# Mutating a minibinder against 2-aminomuconate deaminase

Our target is 2-aminomuconate deaminase.

Target sequence: MSVNGQAVILNDRAQALAAYPHARIAGGLIFVSGVSSRNPDNSYEGVTILPDGQFQTDIRAQTRAVLNNIDAILRKAGASLKHVVDLTVFLVDMKDYAAFNEVYNTFFDAETGPSRTTVAVAQLPAKPIVIEIKATALAP

Starting binder: GEEERRRRALRRAKKLYERMMKKYRKLAEQLEALAAAGLSGSSEAVEAASIYKSIHTLLLQLHTDIEALEQGEMSVEEHREHVKKVKEDFAALQ

Backbone model:
């Protein structure tokens, strides 16, 4: 254990592209590193390459993948999505807001769900991703 | 100069992208035909699907490298090394 708490590292999720863990447990909280739909083989859920070579993205598929990845990381730490207290959602295009919410609402409800901020950003670390989520949860 | 080197690097990467897309389209057609024939579980379909998935990942990597060079987020030298790796990995699938 380091002075800043305990790292959470998973072997069956996309590996970090720099020196950070999947999550950090400290102060009774779990700080999940920003999560996209990236798979362990560096493909992305919700990305199709069309015959003309253009990418087509699917915000609903990506949202489901991101939330499932966060849940898997939290479960490694003995928690789950039920322990999430705060989310920051980064979208590439606010036109995706309604579709994102439709999927999001299948995972959370207002009484028990986390606080949330949603913003649009100029870009995310890889072109094919259209959503990234930063989550903070209670440690069990 | 540097702008000419940058333009040449982009042309080479885009040409590689088109070569990979040609194979990718052919594999998509093959897999669709095999599925329509009820042969999705055949050894031919399994092998084609594996190569298709590998090329999908390489296309994603190369597209990202092209965008990074166009946006000035990658040097020409770094871009060349990334594209060389994609080319080698694509060749290994043949």
């Amino acid at each position: 254990m380091s002075v800043n708490g305990q790292a959470v590292i998973l072997n069956d999720r996309a590996q970090a592209l720099a020196a950070y863990p999947h999550a950090r447990i400290a102060g009774g909280l779990i700080f999940v590193s920003g999560v996209s739909s990236r798979n362990p083989d560096n493909s992305y859920e919700g990305v199709t390459i069309l015959p003309d070579g253009q990418f087509q993205t699917d915000i609903r598929a990506q949202t489901r993948a991101v939330l499932n990845n966060i849940d898997a990381i939290l479960r490694k730490a003995g928690a789950s999505l039920k322990h999430v207290v705060d989310l920051t959602v980064f979208l590439v295009d606010m036109k995706d807001y309604a579709a994102f919410n439709e999927v999001y609402n299948t995972f959370f409800d207002a009484e028990t769900g986390p606080s949330r901020t949603t913003v649009a950003v100029a870009q995310l670390p890889a072109k094919p991703i259209v959503i990234e989520i930063k989550a903070t949860a209670l440690a069990p | 100069g540097e702008e000419e080197r940058r333009r040449r690097a982009l042309r080479r990467a885009k040409k590689l992208y088109e070569r990979m897309m040609k194979k990718y389209r052919k594999l998509a057609e093959q897999l669709e035909a095999l599925a329509a024939a009820g042969l999705s579980g055949s050894s031919e379909a399994v092998e084609a699907a594996s190569i298709y998935k590998s090329i999908h990942t390489l296309l994603l990597q190369l597209h990202t490298d092209i965008e990074a060079l166009e946006q000035g987020e990658m040097s020409v030298e770094e871009h060349r090394e990334h594209v060389k790796k994609v080319k080698e990995d694509f060749a290994a699938l043949q």

None of these binders has been made or tested, so every structure and every effect on binding is a prediction.

## 1. Y17N

We begin in the binder's first helix, where Y17 rests against target G53 and hydrogen-bonds to its backbone. Y17N is predicted to weaken binding severely. The model cannot place this variant reliably, perhaps because asparagine is too short to meet G53 as tyrosine does.

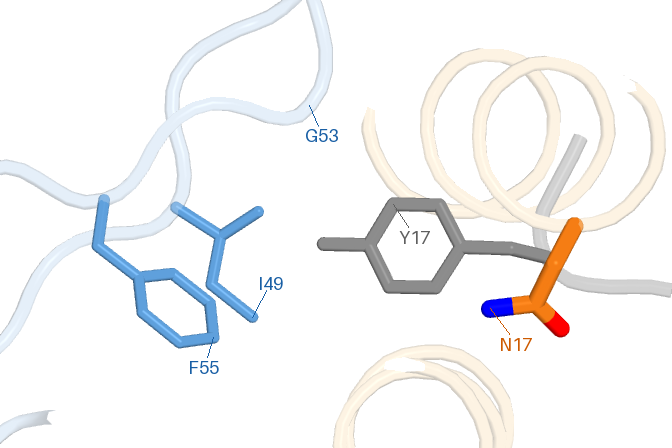
Y17N overlaid on the earlier pose near I49, G53 and F55, with the old side chain gray, the new one orange and target residues blue. Dashes in these pictures mark polar contacts in a single prediction; some don't hold up in repeat predictions, and the text doesn't count them.

## 2. Y17F

Now Y17F keeps the ring at that G53 contact and removes only the hydroxyl. Predicted binding is again greatly reduced, and no dependable pose emerges. We can infer that the starting arrangement needs both tyrosine's reach and its hydrogen-bonding tip.

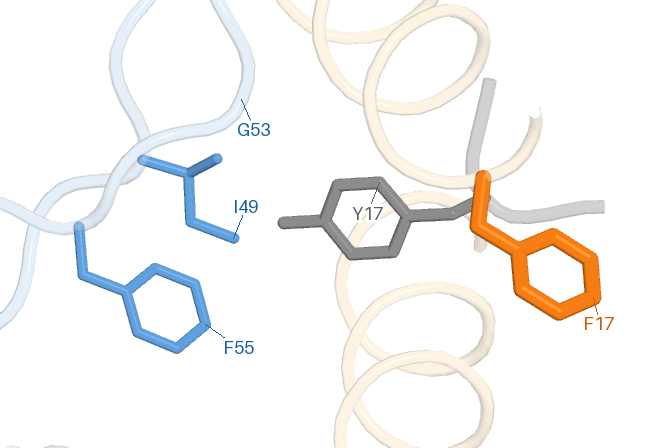
Y17F overlaid on the earlier pose, near target I49, G53 and F55.

## 3. L59A

Over in the second helix, binder L59 touches target I49. With L59A, the binder is far less likely to bind, by the model. Its placement becomes uncertain, plausibly because a lone methyl group leaves the greasy I49 poorly covered.

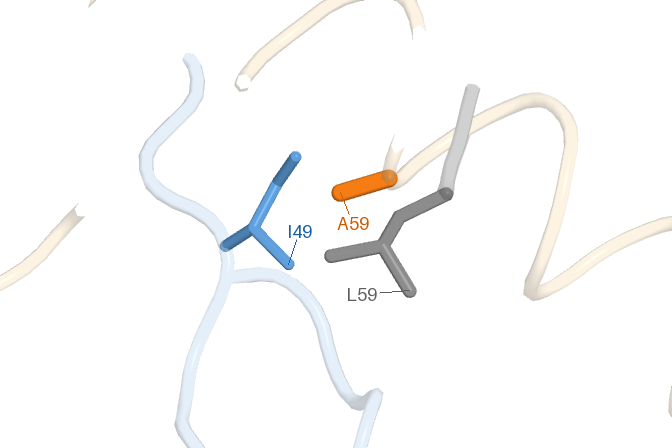
L59A beside target I49.

## 4. R25L

Binder R25, in the first helix, lies against target P51 and hydrogen-bonds to its backbone. R25L is expected to reduce affinity sharply. We get no trustworthy complex to inspect, but this spot may prefer a long, charged side chain to a shorter, oily one.

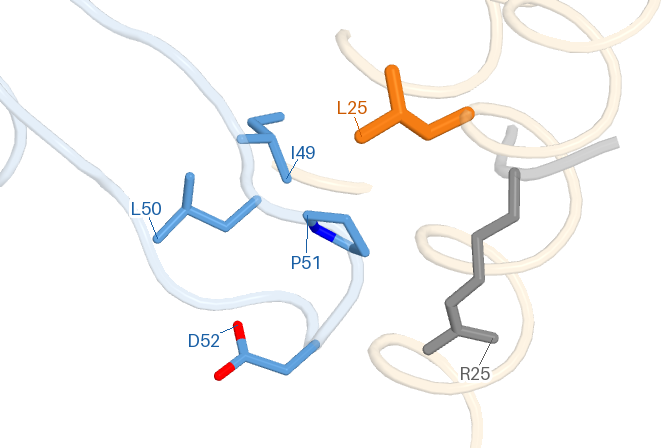
R25L overlaid on the earlier pose, near target I49, L50, P51 and D52.

## 5. M21L

One turn back, binder M21 touches target I49, P51 and G53. The conservative swap M21L is predicted to impair binding badly, leaving the pose unresolved. Both residues are hydrophobic, so shape is the likely issue: methionine is slender and flexible, whereas leucine branches.

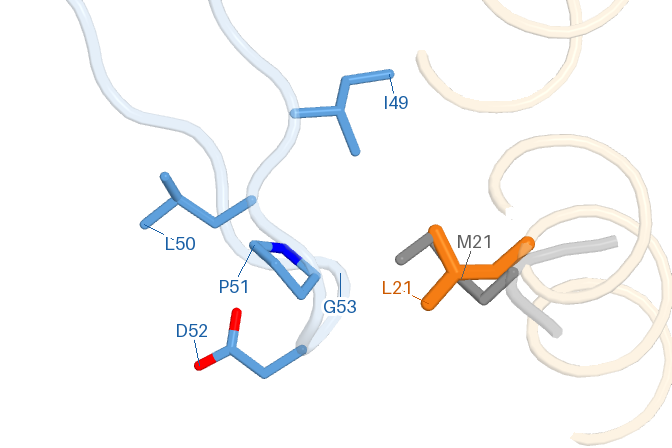
M21L with target I49, L50, P51, D52 and G53.

## 6. H56N

Back in the second helix, binder H56 sits against target I49. H56N is expected to enhance affinity, and this variant becomes the parent sequence.

Look at what moves. N56 touches target T48 and hydrogen-bonds to the backbone of I49, and the whole pose shifts. Binder Y24 also bonds to the I49 backbone, A28 meets target P51, and L60 reaches target S43. Meanwhile, binder Y17 and M21 let go of G53. The compact amide probably suits the exposed edge of this target strand, where backbone groups are available as partners.

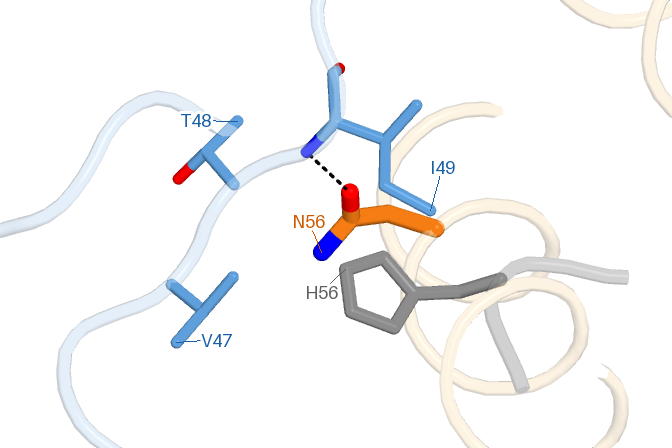
H56N beside target V47, T48 and I49.

## 7. R8A

Binder R8, early in the first helix, has no lasting contact with the target. With R8A, predicted binding is essentially unchanged. Alanine makes no steady contact either, so the charge seems dispensable. The parent sequence stays as it is.

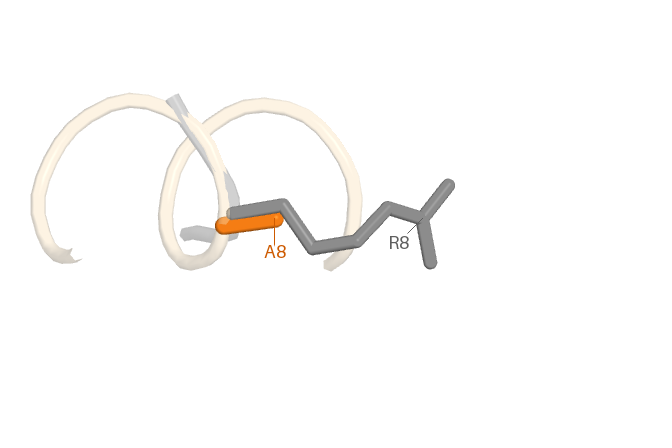
R8A, with no target residue close enough to draw.

## 8. R25L

We return to R25L in the shifted pose, where binder R25 touches target P51 without the earlier hydrogen bond. The mutation is predicted to weaken binding greatly here too.

L25 still touches P51, and binder N56 gains a bond to the target's V47 backbone. However, binder A28 leaves P51, and binder Q61 and E67 lose their bonds to the backbones of target D41 and K127, respectively. Arginine may help set the angle of the whole binder, though the local contacts do not tell us how.

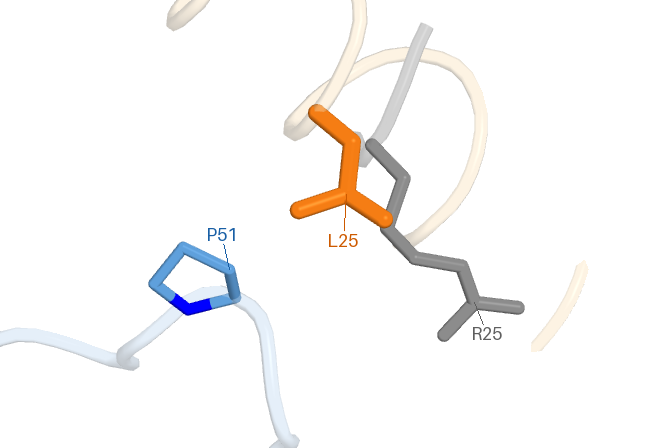
R25L beside target P51.

## 9. Y24R

Next door, binder Y24 both leans on target I49 and hydrogen-bonds to its backbone. Y24R makes the design much less likely to bind, by the model, which settles on no clear pose. Arginine can donate hydrogen bonds, but it is presumably a poor substitute for a flat ring against isoleucine.

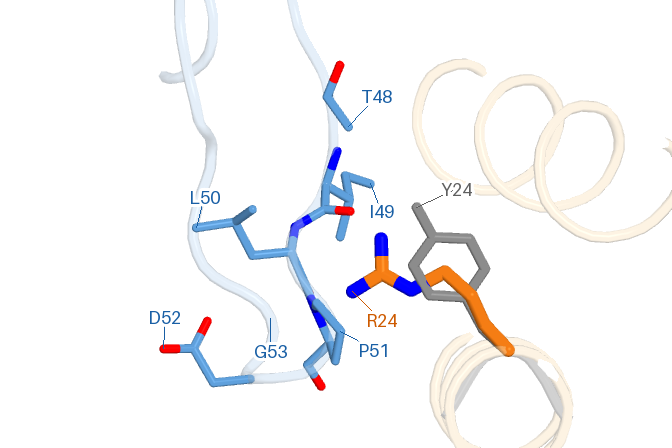
Y24R overlaid on the earlier pose, near the target stretch from T48 to G53.

## 10. A28G

Further along the first helix, binder A28 touches target P51. A28G leaves predicted binding about the same. Glycine gives up that contact, and binder N56 slips off target T48, which suggests that neither touch contributes much. We keep alanine.

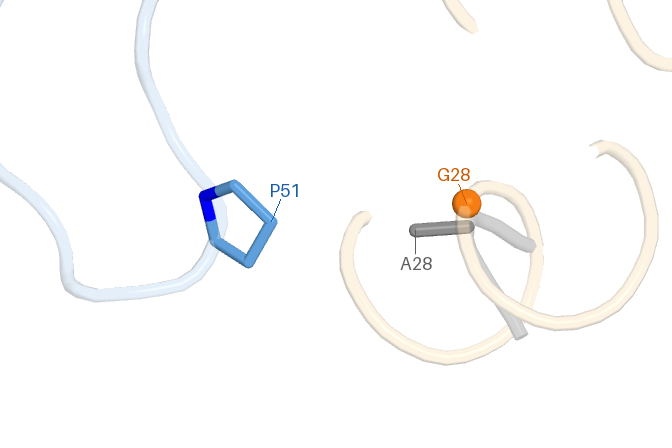
A28G beside target P51.

## 11. M21W

In the parent sequence, binder M21 rests on target P51. M21W is expected to reduce affinity drastically, and the model finds no convincing placement. The bulky, rigid ring probably cannot fit here. Together with leucine, it points to a need for methionine's narrow, adaptable chain.

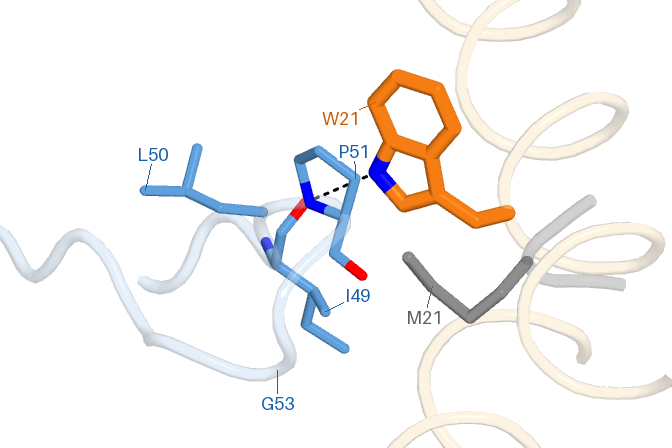
M21W with target I49, L50, P51 and G53.

## 12. E73A

Binder E73 sits in a loop. It bonded to target Q123 at the start, but now lies against target L17. E73A is predicted to improve binding, so we carry it forward.

A73 keeps the L17 contact, and binder E67 gains one with target A126. A likely reason is that a small nonpolar group makes a better neighbor for leucine than a charged carboxylate does.

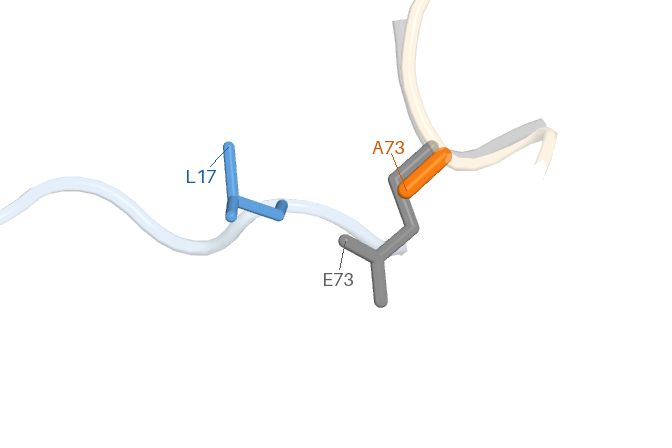
E73A beside target L17.

## 13. K14R

Binder K14, in the first helix, does not consistently reach the target. Predicted binding hardly changes with K14R. Arginine preserves the charge and likewise finds no regular partner, so we retain lysine.

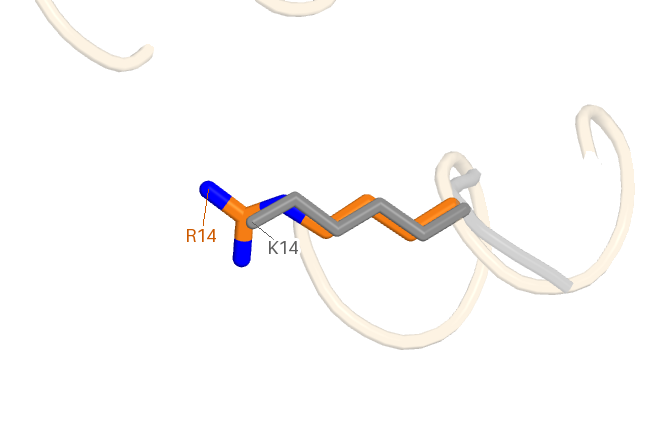
K14R, with no target residue within drawing range.

## 14. S50A

In the second helix, binder S50 also lacks a stable target contact. S50A is expected to leave affinity much as it was. Alanine generally favors helices, but it adds nothing to this interface, and the mutation is not kept.

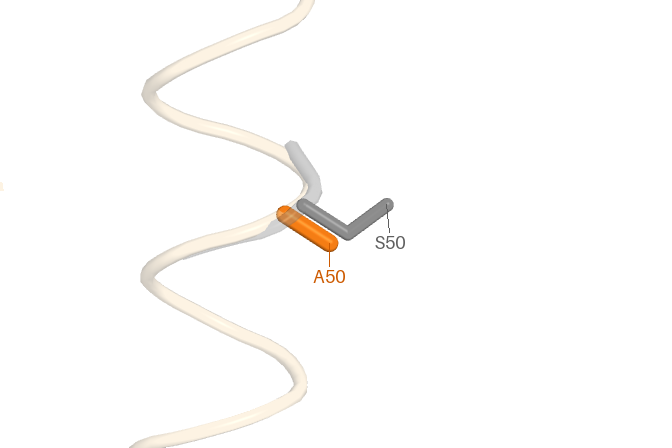
S50A, with no target residue near enough to show.

## 15. D65Y

Later in that helix, binder D65 only grazes target N42. D65Y is predicted to strengthen binding, and it joins the parent sequence.

Y65 both lies against N42 and hydrogen-bonds to it. Tyrosine's length probably closes a gap that aspartate left, offering this polar loop a broad surface along with a bonding partner.

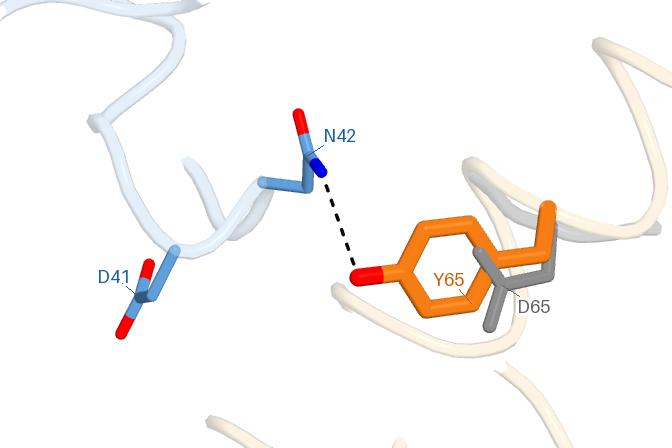
D65Y beside target D41 and N42.

## 16. L60I

Binder L60, in the second helix, nestles among target S43, Y44, V47, I49 and F55. L60I keeps the size and moves the branch. The variant is less likely to bind, by the model, so leucine stays.

I60 still touches S43, V47 and I49, but loses the aromatic Y44 and F55. Binder T64 also loses its hydrogen bond to Y44, although binder Y24 gains contact with target P51. Branching close to the backbone probably keeps isoleucine from filling the pocket.

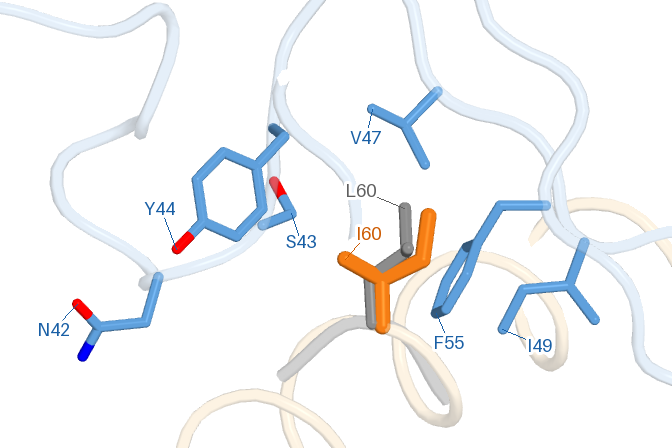
L60I among target N42, S43, Y44, V47, I49 and F55.

## 17. L31I

Binder L31, in the first helix, has no persistent contact with the target. After L31I, predicted binding is effectively unchanged. Isoleucine also stays off the interface, which may be why moving the branch is tolerated here. We keep the parent sequence.

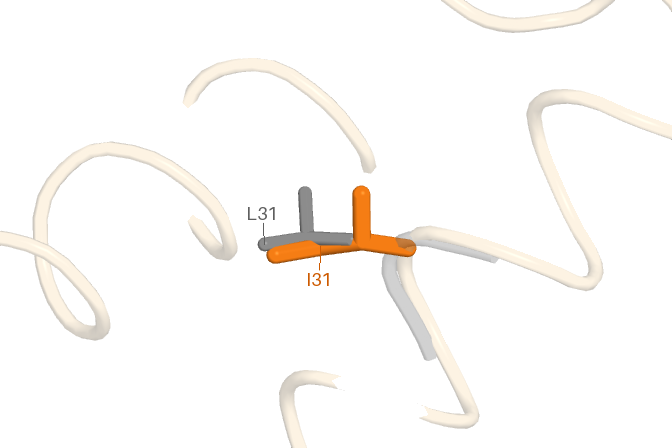
L31I, with no target residue close enough to appear.

## What this target wants

The best design carries H56N, E73A and D65Y. It is predicted to bind far better than the start, and the model is confident of its interface.

Final binder: GEEERRRRALRRAKKLYERMMKKYRKLAEQLEALAAAGLSGSSEAVEAASIYKSINTLLLQLHTYIEALEQGAMSVEEHREHVKKVKEDFAALQ

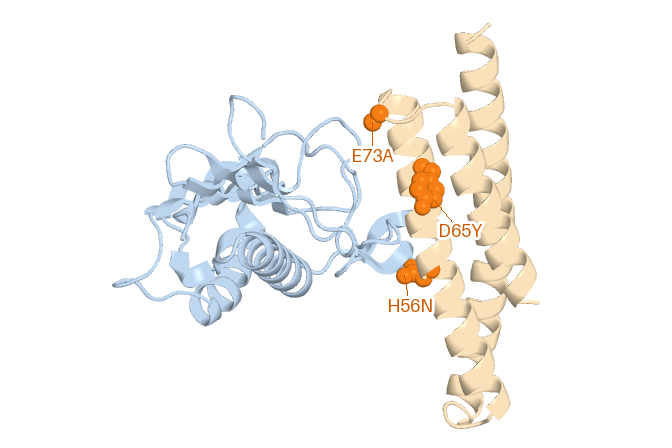
The final complex, with the target pale blue, the binder pale orange and the side chains that differ from the start as orange spheres.

The predictions favor a close grip on the target's I49 to P51 stretch. That means slender M21 against I49 and P51, leucine at binder position 59 against I49, and long R25 beside P51. Aromatic Y24 and compact, polar N56 supply hydrogen bonds to the I49 backbone. Binder L60 fills the neighboring pocket, reaching target Y44 and F55.

Around that center, the model favors hydrogen bonds to the target's loops. Binder Q61, T64 and Y65 engage D41, N42 and Y44, while E67 and Q71 meet the backbones of K127 and P125. Of these binder positions, only 65 was varied, and there tyrosine is preferred to aspartate. Beside target L17, small, nonpolar A73 is preferred to glutamate.

What should we avoid? The predictions disfavor branching or bulk at binder position 21, arginine at 24, leucine at 25, alanine at 59 and isoleucine at 60. Y17 is essential in the modelled starting pose, but was not retested after it left G53. Mutations away from the interface make little predicted difference, while at its center even similar hydrophobic side chains are poor substitutes for one another.